The target was a thioredoxin fold domain-containing protein from Verrucomicrobiota.

Target sequence: MKAVTYFAAFALSATALVSHAFAEPLQGWSGDLDKALAQAKAEHKAVLVEFTGSDWCPPCKMMRAEVFSKAEFVAAASKNYILVEIDMPKGDKQLAKKNQPTVEKYKVDGFPTVLLLDASGREFSRFYASKYPKTEDFLKHLADELDKKDLD

Starting minibinder sequence: QPFWKRFLQYKSDEEFKKWLKELAKEGFSDEEIEMLMSEYFDLKVEGKSQEEIMKLLKEKAKELQQ

Computed backbone of the complex, before any changes:
Amino acid sequence: MKAVTYFAAFALSATALVSHAFAEPLQGWSGDLDKALAQAKAEHKAVLVEFTGSDWCPPCKMMRAEVFSKAEFVAAASKNYILVEIDMPKGDKQLAKKNQPTVEKYKVDGFPTVLLLDASGREFSRFYASKYPKTEDFLKHLADELDKKDLD
Amino acid sequence: QPFWKRFLQYKSDEEFKKWLKELAKEGFSDEEIEMLMSEYFDLKVEGKSQEEIMKLLKEKAKELQQ
Repeated sequence: MKAVTYFAAFALSATALVSHAFAEPLQGWSGDLDKALAQAKAEHKAVLVEFTGSDWCPPCKMMRAEVFSKAEFVAAASKNYILVEIDMPKGDKQLAKKNQPTVEKYKVDGFPTVLLLDASGREFSRFYASKYPKTEDFLKHLADELDKKDLD
Repeated sequence: QPFWKRFLQYKSDEEFKKWLKELAKEGFSDEEIEMLMSEYFDLKVEGKSQEEIMKLLKEKAKELQQ
């Protein structure tokens, strides 16, 4: 939850940033798959979608701490992927409700799941994120899957 | 097998894994251990030192026993 939205009918009000308690994706990640697909098309990249349970899923929390929140991961992965987080928290029912259709559309039945999409939204890979708990192994897997897609 | 037991097989976080095994010997449930494990990773994302993380978790474990 947070960027701050204010309404003020006059020129003076200080705009205070109200942090959403849980709604903000990690630095370098988007929460909006449609915008990410448009960005991927413009930048000639693929899309990595992580399906996660940020406040209840222990392997999801491990992946966040060891891979997805790390600046080195984000920098390396972003060369070829727009990064998207689809979170299903228990403590934010509004966010979970917003993201439920995407979980259903892609038939995600376990967390943490990663989908790799081309810029058209076509899935070319799917795996449990915790299979690659170290950043270097995860990045190698992303590169391998992209190479396979490019040969098809 | 519960996730915390699978985590014991990773080649990292050795002090923390040792502590998880001690929690099991003290009778903590798999759910309690995984709640403490979840907090461990949350605190790592926040950038806390290993020493501060272990202090906070040991305090939380005492609260769970009460």

All structures and effects reported here are computed predictions, plausible but not verified by measurement.

## Mutant 1: Y10F/S38W

With Y10F/S38W, the modelled interface deteriorated sharply. In the starting binder, loop residue Y10 lay against the target's M62 and P133, and S38 in helix 3 rested on the target's K61. The mutant had no reliable binding mode. Tryptophan may have been too bulky for the serine's place, but the tyrosine lost its hydroxyl at the same time, so neither mutation could be singled out.

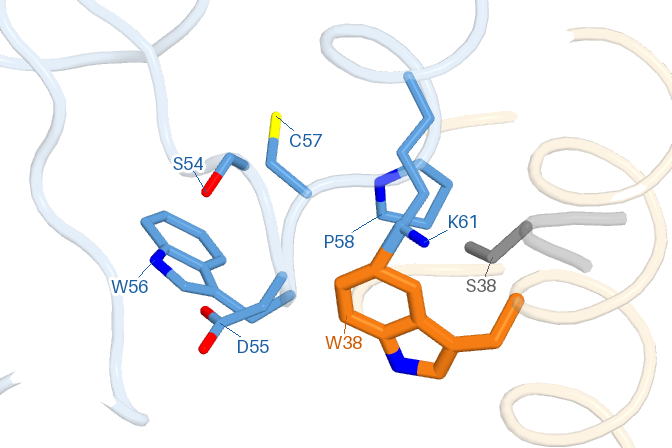
S38W near target residues S54, D55, W56, C57, P58 and K61, with the old side chain in gray, the new one in orange and the target in blue. Only one of the repeated predictions is pictured each time, with dashes for its possible hydrogen bonds; only those that persist from model to model count as bonds in the text.

## Mutant 2: F3W/F7M

F3W/F7M caused a large decrease in predicted affinity. Both phenylalanines belonged to the binder's helix 1, where F3 covered the target's P58, P59 and M62, and F7 also touched M62. Aromatic rings suit such a nonpolar patch of proline and methionine. With one ring enlarged and the other replaced by a flexible chain, the binder could no longer be placed with confidence.

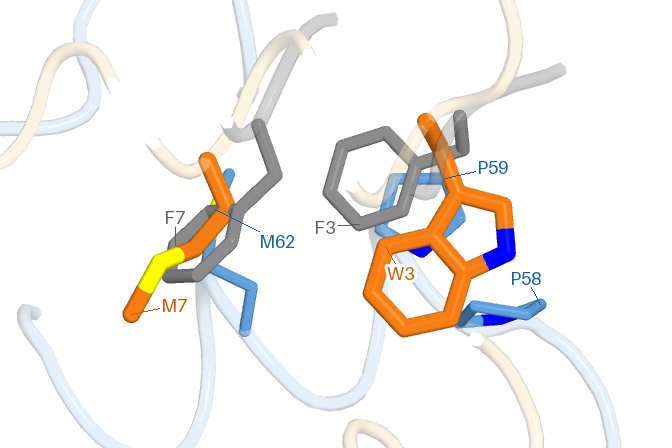
F3W/F7M beside target residues P58, P59 and M62.

## Mutant 3: F41M/V45A

The modelled interface deteriorated severely on introducing F41M/V45A. In the binder's helix 3, F41 had lain across the target's K61, M62 and A65, while V45 met R64 and A65. No dependable complex emerged for the mutant. Both replacements were still nonpolar, which suggested that side-chain size and shape mattered at one or both positions.

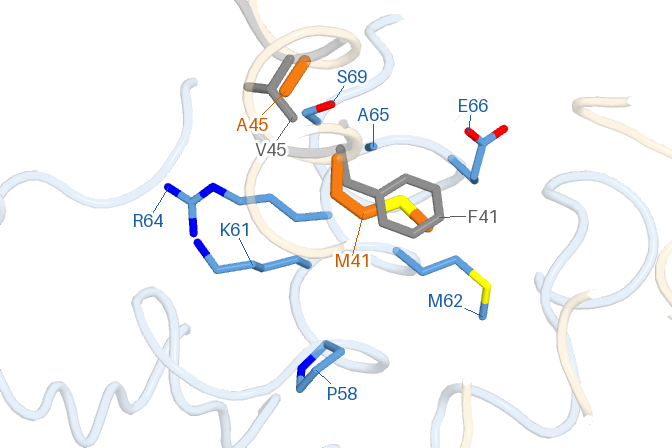
F41M/V45A laid onto the parent's pose, with target residues P58, K61, M62, R64, A65, E66 and S69.

## Mutant 4: F3E/V45A

Predicted affinity decreased steeply for F3E/V45A. Glutamate put a charge where the binder's F3 had covered the target's P58, P59 and M62, and alanine shortened the side chain facing R64 and A65. The binder's position became uncertain. Burying a carboxylate on a nonpolar surface is usually costly, although V45A could also have contributed.

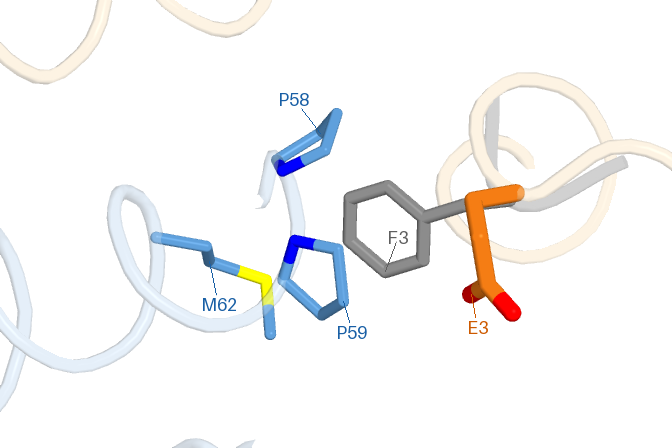
F3E laid onto the parent's pose, next to target residues P58, P59 and M62.

## Mutant 5: E34D

E34D decreased predicted affinity. The binder's E34, in helix 3, had leaned on the target's P58, whereas aspartate, one methylene shorter, only grazed it. Since the charge was unchanged, lost reach was a possible cause, as was aspartate's poorer fit to a helix. The starting design remained the parent sequence.

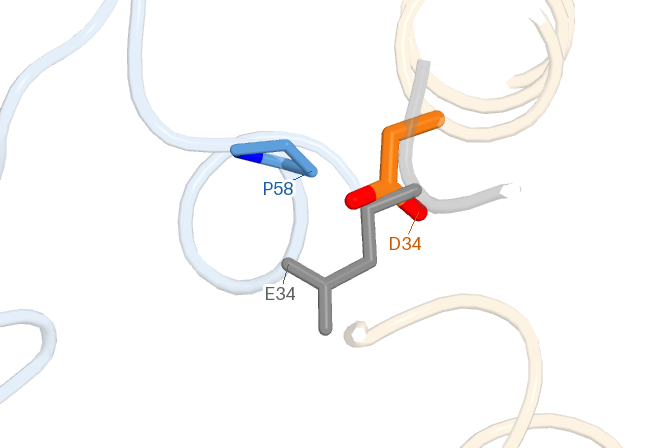
E34D beside the target's P58.

## Mutant 6: D13H

With D13H, the modelled interface improved greatly. The binder's loop residue D13 had held its negative charge close to the target's E66, also negative. Histidine formed a hydrogen bond with E66 instead, and the binder's F41 gained contact with the same residue. The benefit probably came from exchanging a repulsion for a favorable polar interaction. This mutant became the parent sequence.

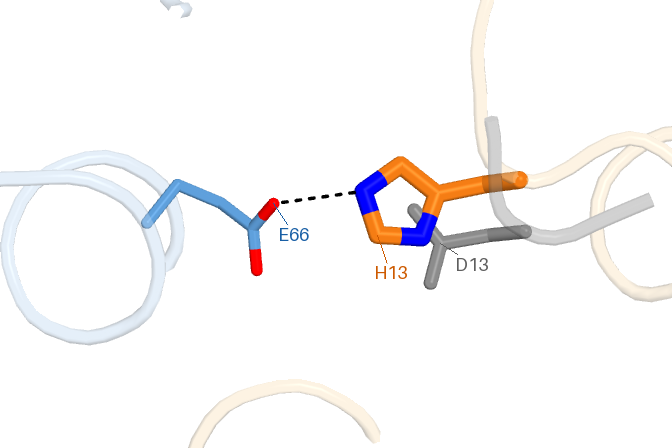
D13H beside the target's E66.

## Mutant 7: Q9K

Q9K left predicted affinity essentially unchanged. Neither glutamine nor lysine at this position in the binder's helix 1 made lasting contact with the target, so the added charge had no evident partner. The mutation was not carried forward.

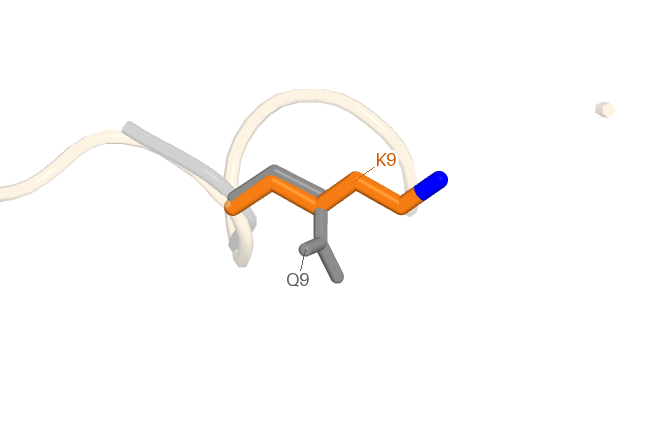
Q9K, with no target residue close enough to be drawn.

## Mutant 8: E34F

A large decrease in predicted affinity followed E34F. In the parent sequence, the binder's E34 now only brushed the target's P58. Phenylalanine made fuller contact with that proline, but the binder's V45 lost touch with the target's R64. The bulky ring may have shifted helix 3, gaining contact at one end at the expense of the other. Together with E34D, this showed that closeness to P58 alone did not explain the preference for glutamate.

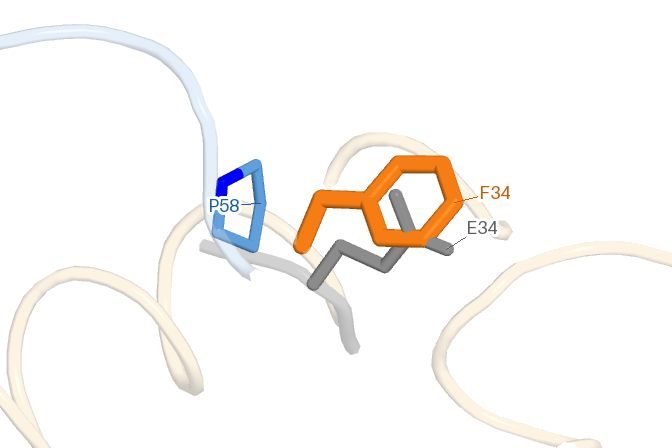
E34F beside the target's P58.

## Mutant 9: F7L/V45L

The modelled interface deteriorated considerably with F7L/V45L. At binder position 7, leucine hardly reached the target's M62, which the phenylalanine had contacted well. L45 kept the valine's contacts with the target's R64 and A65. New contacts from the binder's H13 to E66 and from its M37 to P58 did not compensate. Poorer coverage of M62 was a plausible cause, though the larger side chain at 45 might also have disturbed the fit.

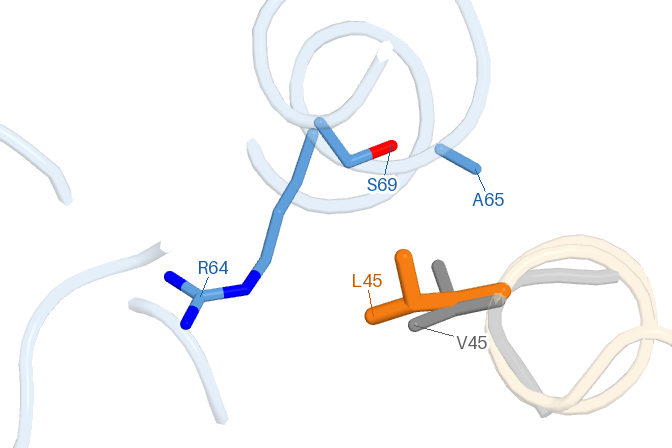
V45L with target residues R64, A65 and S69, the old binder laid onto the new pose.

## Mutant 10: R6E/M35F

For R6E/M35F, predicted affinity decreased. Binder positions 6, in helix 1, and 35, in helix 3, had no persistent contact with the target before or after mutation, so the contacts did not explain the result. An indirect effect on the binder's fold or charge was possible.

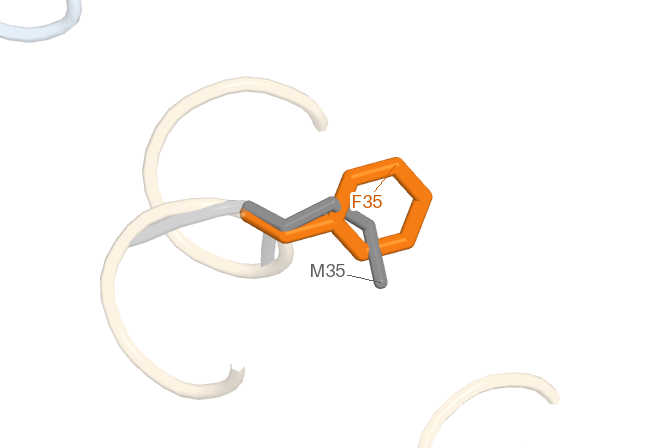
M35F, with no target residue near enough to be shown.

## Mutant 11: F3Y

F3Y made the modelled interface deteriorate drastically. The only addition was a hydroxyl on the binder ring that covered the target's P58, P59 and M62, yet no credible binding mode remained. This nonpolar patch probably offered the hydroxyl no hydrogen-bond partner to replace water. As a single mutation, F3Y showed directly how sensitive the position was.

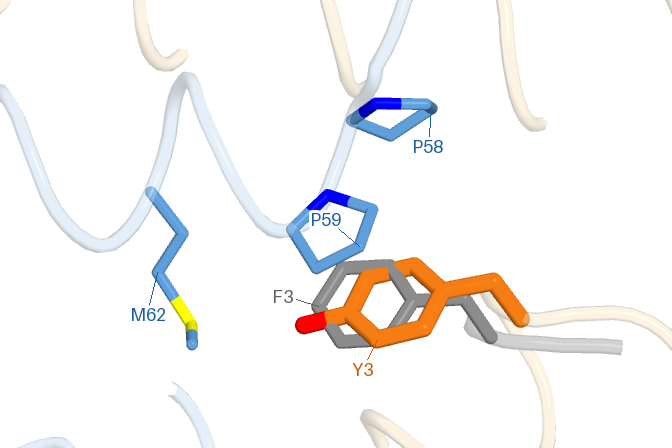
F3Y next to target residues P58, P59 and M62.

## Mutant 12: Y10W

Predicted affinity decreased substantially with Y10W. In the parent sequence, the binder's Y10 touched the target's M62 and P133 and also formed a hydrogen bond to the backbone of S130. Tryptophan preserved both nonpolar contacts but lost the hydrogen bond. That loss, or the different ring shape, may have been responsible. The earlier mutant containing Y10F had also lacked the hydroxyl.

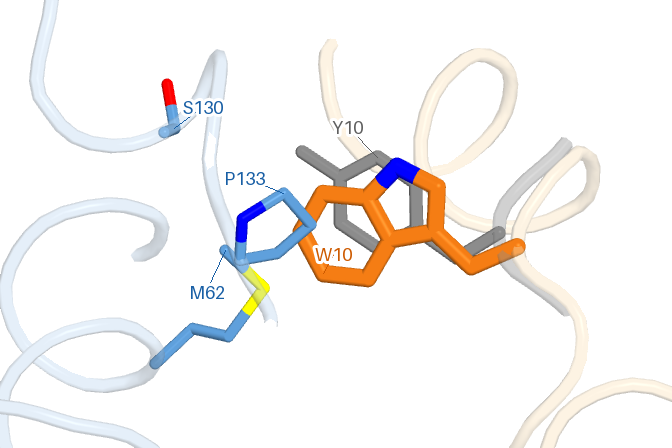
Y10W among target residues M62, S130 and P133.

## Mutant 13: F41N/K44E

F41N/K44E led to a major deterioration of the modelled interface. The binder's F41 had spanned the target's K61, M62, A65 and E66, while K44 only skimmed A65 and E66. The mutant found no convincing position on the target. Small, polar asparagine could hardly have replaced the ring's broad contact, and glutamate at 44 would have brought a like charge toward E66. Either could have driven the result.

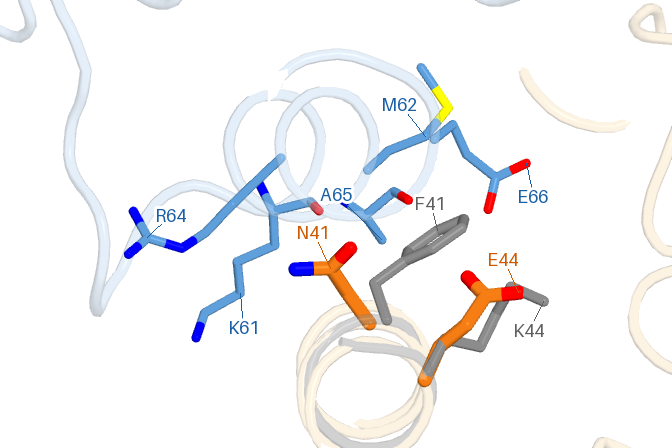
F41N/K44E laid onto the parent's pose, with target residues K61, M62, R64, A65 and E66.

## Mutant 14: S38G/K55E

S38G/K55E increased predicted affinity. The binder's S38 had rested on the target's K61, whereas glycine touched P58 and K61 only lightly, and the binder's E34 regained firm contact with P58. Removing the side chain may have let helix 3 settle closer, consistent with the poor showing of the mutant containing S38W. Binder position 55, in helix 4, stayed clear of the target, but an indirect contribution could not be excluded. Both mutations joined D13H in the parent sequence.

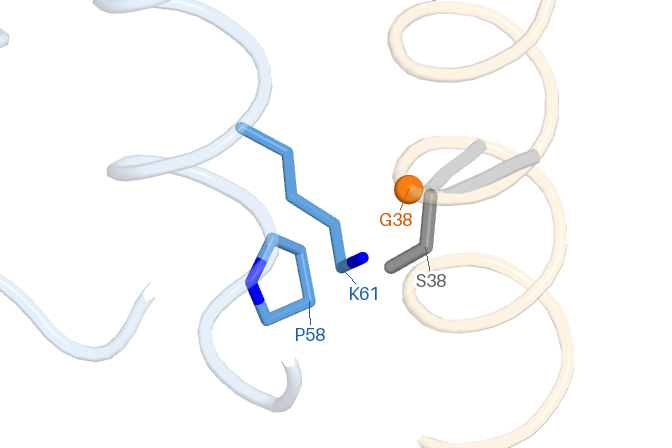
S38G near target residues P58 and K61.

## Mutant 15: F3W/H13E

With F3W/H13E, the modelled interface deteriorated. The binder's W3 retained the contacts with the target's P58, P59 and M62, so tryptophan could be accommodated in this background. E13 gave up the hydrogen bond to the target's E66 and restored the like-charge pairing seen with D13. A salt bridge gained between the binder's K44 and E66 did not make up the difference. Repulsion at 13 fitted the earlier result, although a cost from F3W remained possible.

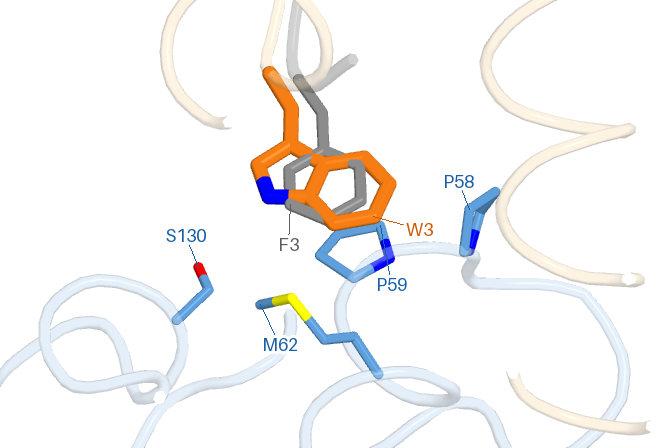
F3W with target residues P58, P59, M62 and S130.

## Mutant 16: K11E/K18E

Predicted affinity decreased for K11E/K18E. Neither binder lysine had been in regular contact with the target. E11, in the loop, gained packing and a salt bridge with the target's K134, while E18 in helix 2 remained apart from the target. These contacts did not account for the decrease, though two charge reversals might have affected the binder itself.

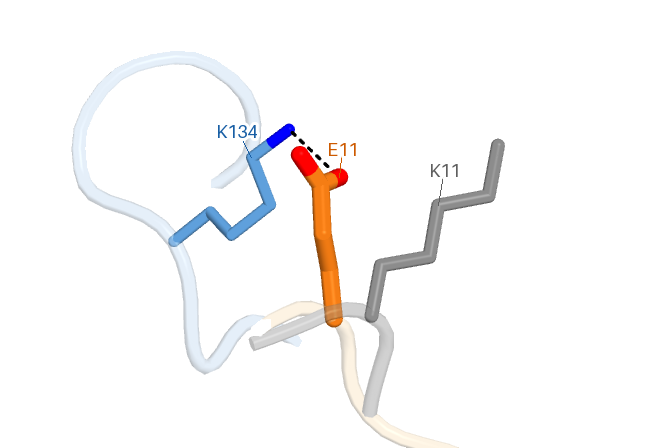
K11E beside the target's K134.

## Final design and target preferences

The best design was mutant 14, carrying D13H/S38G/K55E. Its interface was modelled with confidence, and its predicted affinity was far above that of the starting design.

Final sequence: QPFWKRFLQYKSHEEFKKWLKELAKEGFSDEEIEMLMGEYFDLKVEGKSQEEIMELLKEKAKELQQ

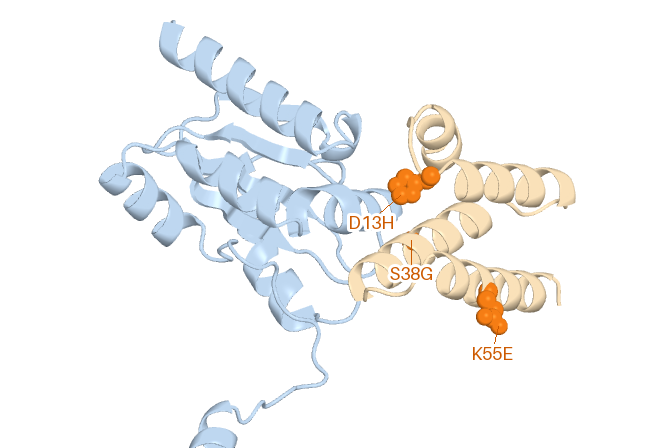
The final complex, with the target in pale blue, the binder in pale orange and the side chains that differ from the start as orange spheres.

The predictions favored aromatic coverage of the target's helical surface around M62. The binder's F3 covered P58, P59 and M62, F7 added contact with M62, and F41 spanned K61, M62, A65 and E66. Tyrosine was preferred at binder position 10, against P133, and V45 sat on A65. Support for F7, F41 and V45 came only from double mutants.

Around this core, the predictions favored histidine at binder position 13 as a hydrogen-bond partner for the target's E66, glutamate at 34 against P58, and probably a minimal side chain at 38. The binder's D42 formed a salt bridge with the target's K61 but was never varied.

The modelled results argued against an acidic residue facing E66, a polar group at binder position 3, smaller replacements for the phenylalanines, and bulky rings at 34 and perhaps 38. An extra contact or salt bridge did not by itself mean higher predicted affinity.